# Substitutions in a nanobody against a YafQ family toxin

The target was a bacterial YafQ family toxin from a type II toxin-antitoxin system.

Target sequence: MRKPSYTTQFQRDLRLQQRRGKDSDKLKQVLTALINEEPLAERHRDHPLKGNFKNRRECHIEPDWLLIYKLDEDKIIFERTGRHSDLFE

Starting nanobody sequence: QWQLVESGGGLVQAGGSLRLSCTASGFISSSYTMAWYRQTAGNEREWVAFIIGSRYTKYAKSVKGRFTISRDNAKNTVYLQMNSLKPEDTAVYYCATFDVLNTDGPPEVYWGQGTPVTVSS

The site was largely helical, centred on target residues S24 to N36, with Q11 and L14 also in a helix, P4 and Y6 on a strand, and M1, D23 and E38 in loops. Numbering is sequential along each chain and follows no antibody scheme.

All structures and binding effects described here were computed, not measured. Each design was compared with the reference, the best design up to that point, and its substitutions were carried forward only if it became the new reference.

## I to N at position 52, K to I at position 58

In the binder's CDR2, I52 rested against target D25, K28 and Q29, while K58 grazed target A33 and P39. The design ranked far worse and gave no reliable model of the complex. Lost hydrophobic packing at position 52 may have contributed, but neither substitution was tested alone.

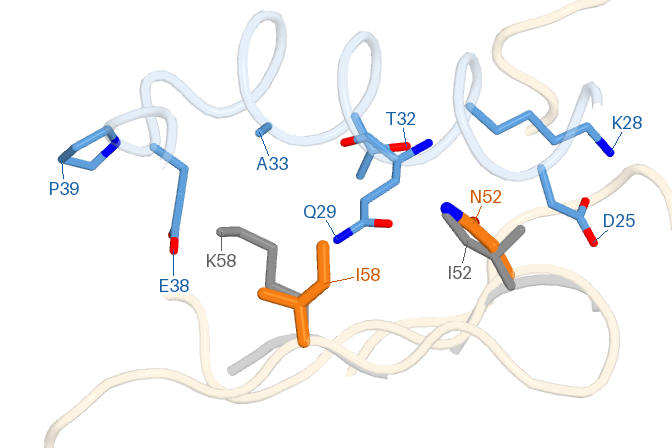
I to N at position 52 and K to I at position 58, with old side chains gray, new ones orange, and target residues including D25, Q29 and A33 blue. The close-ups each come from a single predicted structure, whose polar contacts are dashed; a bond that most other predictions lack is treated as absent in the text.

## I to Y at position 52, V to A at position 109

Binder I52 lay on the target helix, and V109 in CDR3 barely reached target M1. Predicted affinity was much lower. The binder could not be placed confidently, so no contacts explained the drop.

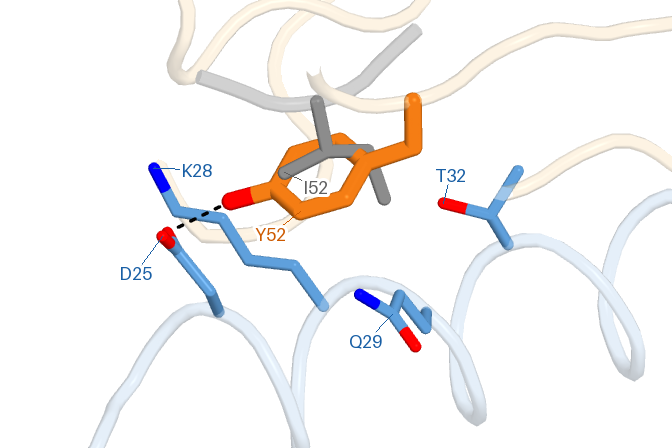
I to Y at position 52, beside target D25, K28, Q29 and T32.

## S to I at position 31

S31 in CDR1 made a backbone hydrogen bond to target K28. The calculation disfavored isoleucine and left the binding geometry uncertain. A branched side chain may have disturbed the loop that presented this backbone.

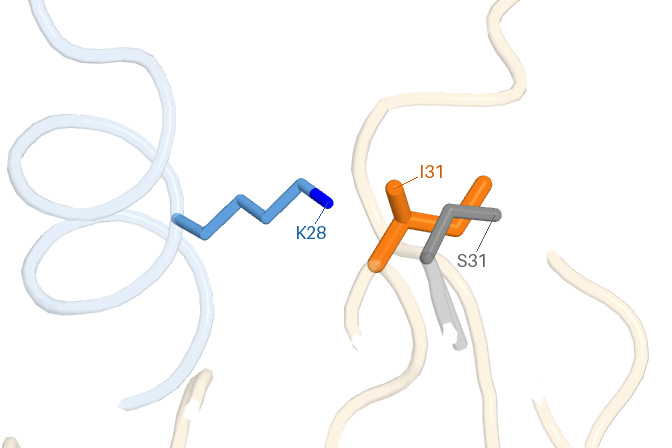
S to I at position 31, beside target K28.

## I to Y at position 52

This time binder I52, which touched target D25, K28 and Q29, changed alone. The design ranked worse, with no dependable pose, perhaps because the ring was too bulky. The earlier pairing had fared worse still, suggesting that alanine at position 109 added a cost.

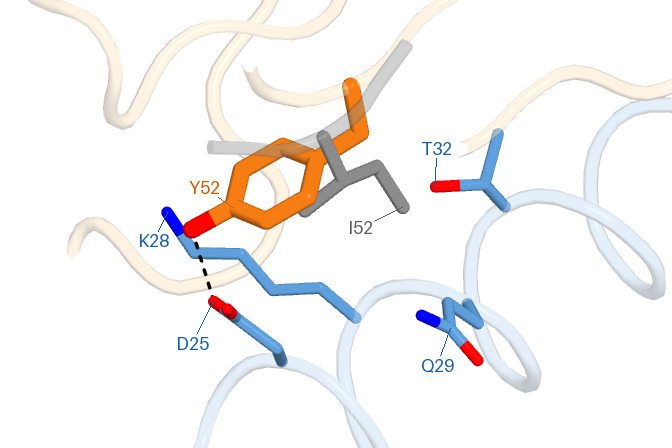
I to Y at position 52, with target D25, K28, Q29 and T32.

## F to Y at position 98

F98 in CDR3 leaned on target T32. Predicted affinity was higher with tyrosine, and this design became the reference. The ring kept its contact and gained a hydrogen bond to target N36, the likely source of the benefit. Binder F50, Y56 and K58 also gained packing, although P107 lost touch with target Y6.

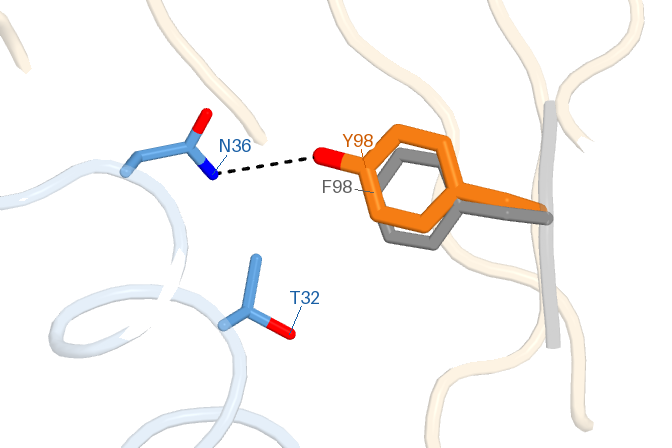
F to Y at position 98, beside target T32 and N36.

## Y to N at position 98

Binder Y98 covered target T32 and hydrogen-bonded to N36. Asparagine ranked far worse, and no convincing complex emerged. Though polar, it was probably too short to replace either the ring or its hydroxyl.

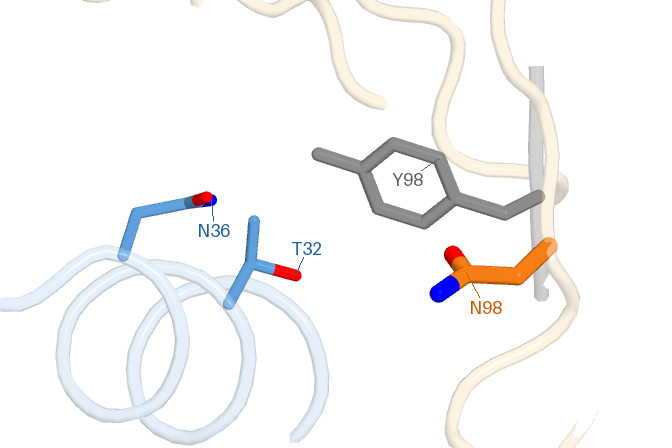
Y to N at position 98, with target T32 and N36.

## F to E at position 50

F50 in CDR2 lay across target Q29 and T32. Glutamate was strongly disfavored by the calculation, which settled on no clear pose. Losing the aromatic surface and partly burying a charge were plausible causes.

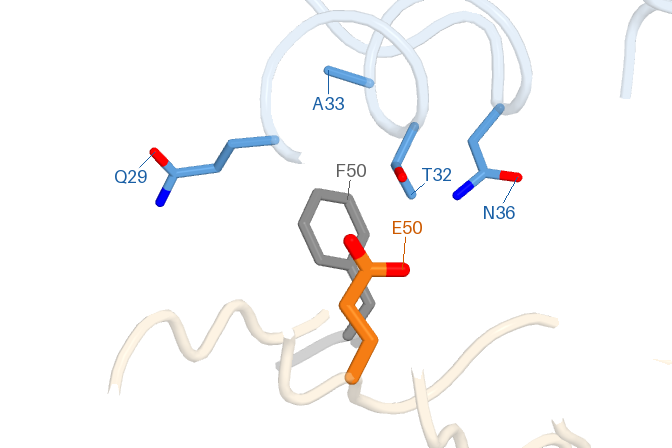
F to E at position 50, near target Q29, T32, A33 and N36.

## Y to A at position 56

Y56 in CDR2 hydrogen-bonded to target D23 and pressed against D25, K26 and Q29. With alanine, predicted affinity was lower. Only the Q29 contact survived, suggesting that the ring supplied useful packing. Binder D99 also lost a salt bridge to target K28, and binder L101 lost contact with target L31.

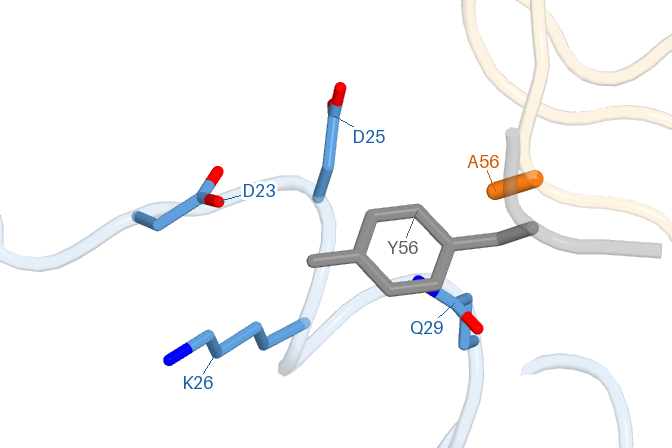
Y to A at position 56, near target D23, D25, K26 and Q29.

## V to I at positions 100 and 109

In CDR3, V100 made a backbone hydrogen bond to target Y6 and nestled against K28, L31 and I35, while V109 skimmed target M1. The pair ranked worse. Binder I100 kept those contacts and I109 packed against target M1, but the binder's D99 salt bridge and its L101 contact with target L31 disappeared. Extra bulk at either position may have shifted the loop.

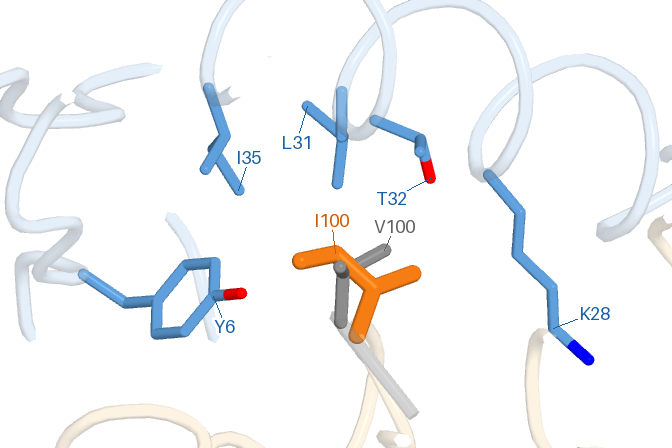
V to I at position 100, among target Y6, K28, L31 and I35.

## Y to F at position 56, K to N at position 58

Binder Y56 hydrogen-bonded to target D23, and binder K58 now rested on target A33 and E38. The calculation favored this design, making it the reference. F56 gave up the hydrogen bond but kept the ring's packing, while N58 hydrogen-bonded to target Q29 and E38. Those bonds may have outweighed the loss, though neither substitution could be credited alone. The same binder D99 and L101 contacts vanished here too, so their loss need not have caused the earlier setbacks.

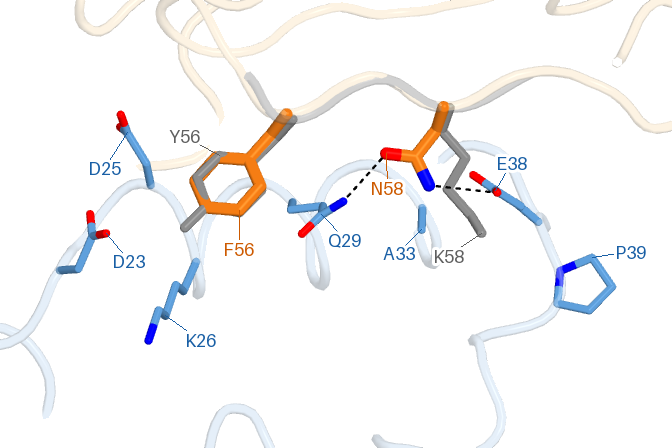
Y to F at position 56 and K to N at position 58, near target D23, K26, Q29 and E38.

## F to M at position 50

Binder F50 now spanned target Q29, T32 and A33. Methionine gave a far lower predicted affinity. It reached only Q29, and binder Y98 lost its hold on target T32 and N36, although the D99 salt bridge returned. Together with the glutamate result, this suggested a need for the flat ring, beyond hydrophobicity alone.

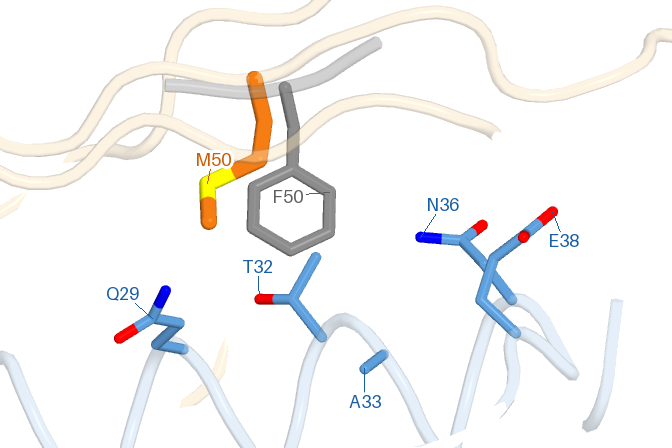
F to M at position 50, near target Q29, T32, A33 and N36.

## I to V at position 52

Binder I52 still contacted target D25, K28 and Q29. Valine ranked better and entered the reference. It kept D25 and K28 but no longer reached Q29. No new contact explained the gain, though the smaller side chain may have fitted more easily against the helix.

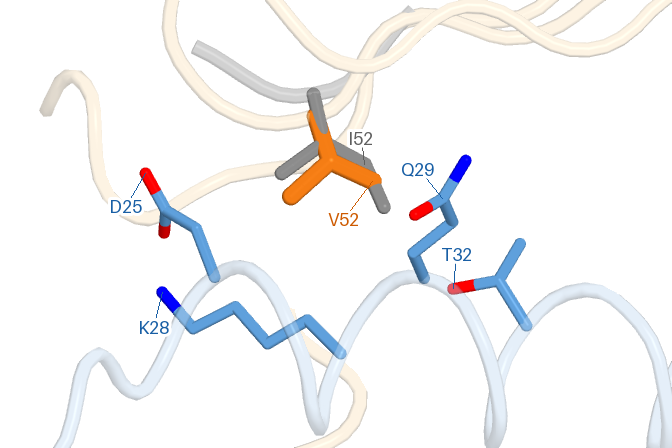
I to V at position 52, beside target D25, K28, Q29 and T32.

## T to I at position 33, V to I at position 52

T33 in CDR1 only brushed target T32, and binder V52 sat on target D25 and K28. This combination was disfavored by the calculation. I33 packed against target T32 and I52 regained Q29, but binder V100 lost target I35. Undoing the valine substitution probably contributed, leaving the effect of I33 unclear.

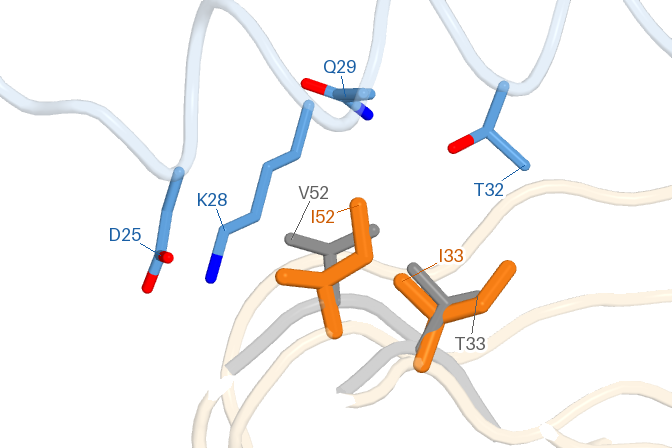
V to I at position 52 and T to I at position 33, with target D25, K28, Q29 and T32.

## V to L at position 109

Binder V109 made only marginal contact with target M1. Predicted affinity was lower with leucine. It packed against M1, but binder V100 parted from target I35, so a peripheral gain may have cost a more central contact.

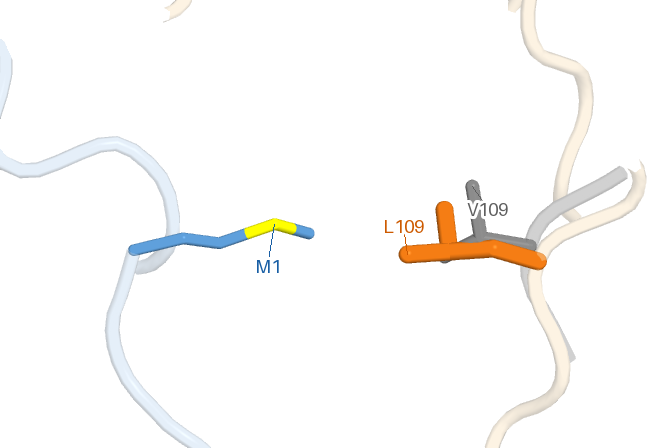
V to L at position 109, beside target M1.

## S to W at position 31, V to Y at position 52

Binder S31 and V52 both met target K28, through a backbone hydrogen bond and packing, respectively. The design ranked far worse and yielded no trustworthy pose. Crowding seemed likely, since larger residues had already been disfavored at each position separately.

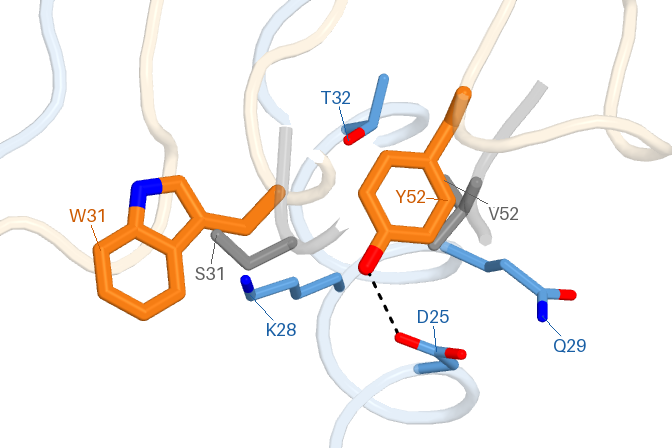
V to Y at position 52 and S to W at position 31, near target D25, K28 and Q29.

## N to M at position 58

In the current reference, binder N58 hydrogen-bonded to target Q29. The calculation disfavored methionine. It lay against target A33 and E38, much as lysine had, and this packing apparently did not repay the lost hydrogen bond.

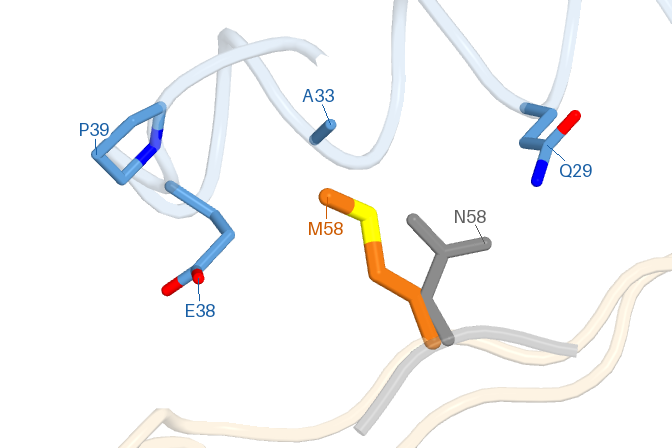
N to M at position 58, near target Q29, A33 and E38.

## P to L at position 107

P107 in CDR3 touched target P4. Leucine gave a higher predicted affinity and was carried into the reference. It kept that contact, while binder Y37 gained packing on target N36 and binder V109 on target M1. Removing proline's backbone constraint may have let the loop settle more closely.

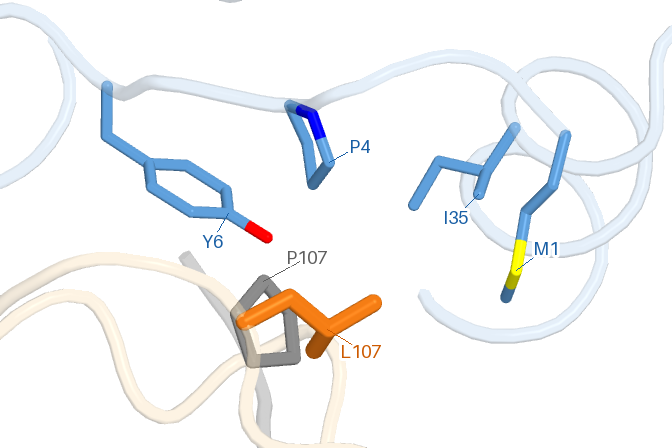
P to L at position 107, near target M1, P4, Y6 and I35.

## L to Y at position 101

L101 in CDR3 was tucked against target L14, L27 and K28. Tyrosine ranked worse. It kept these contacts, added target S24 and L31, and hydrogen-bonded to the S24 backbone, so the contacts did not explain the result. A larger, more polar group may have suited this leucine-lined patch less well.

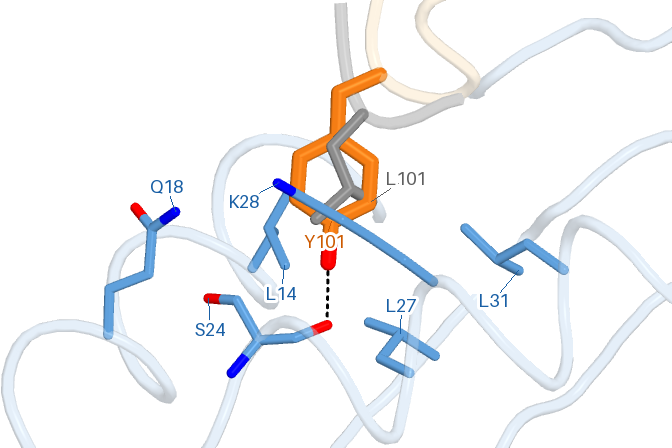
L to Y at position 101, among target L14, S24, L27, K28 and L31.

## The final design and what the target wants

The best design ranked far better than the start and had a confidently predicted interface. It carried I to V at position 52, Y to F at position 56, K to N at position 58, F to Y at position 98 and P to L at position 107.

Final sequence: QWQLVESGGGLVQAGGSLRLSCTASGFISSSYTMAWYRQTAGNEREWVAFIVGSRFTNYAKSVKGRFTISRDNAKNTVYLQMNSLKPEDTAVYYCATYDVLNTDGPLEVYWGQGTPVTVSS

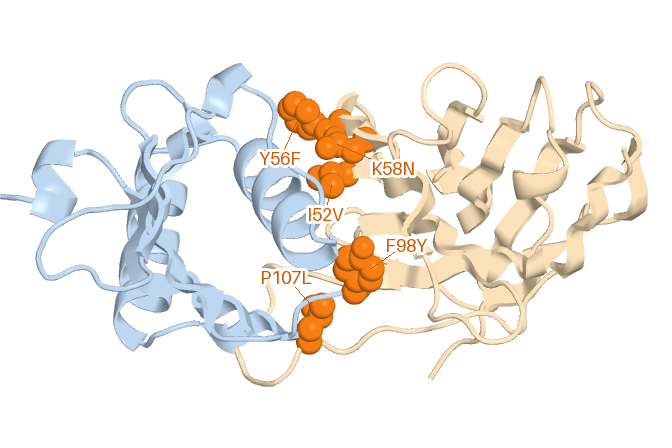
The final complex, with the target pale blue, the binder pale orange and side chains that differ from the start as orange spheres.

The predictions favored binder aromatics along the target helix: F50 over Q29, T32 and A33, a ring at position 56 over D25 and K26, and Y98 bridging T32 and N36. Beside them, they preferred a compact valine at position 52 and an asparagine at position 58 able to hydrogen-bond to target Q29. In CDR3 they favored aliphatic side chains, namely V100, L101, L107 and V109. Backbone hydrogen bonds from binder S31, V100 and T103, and framework contacts from Y37 and W47, were present in both the starting and final models.

The calculation disfavored removing the rings at positions 50, 56 and 98, and adding bulk at positions 31, 52, 101 and 109. Extra contacts alone did not ensure higher predicted affinity when a side chain's size or polarity appeared to suit its place less well.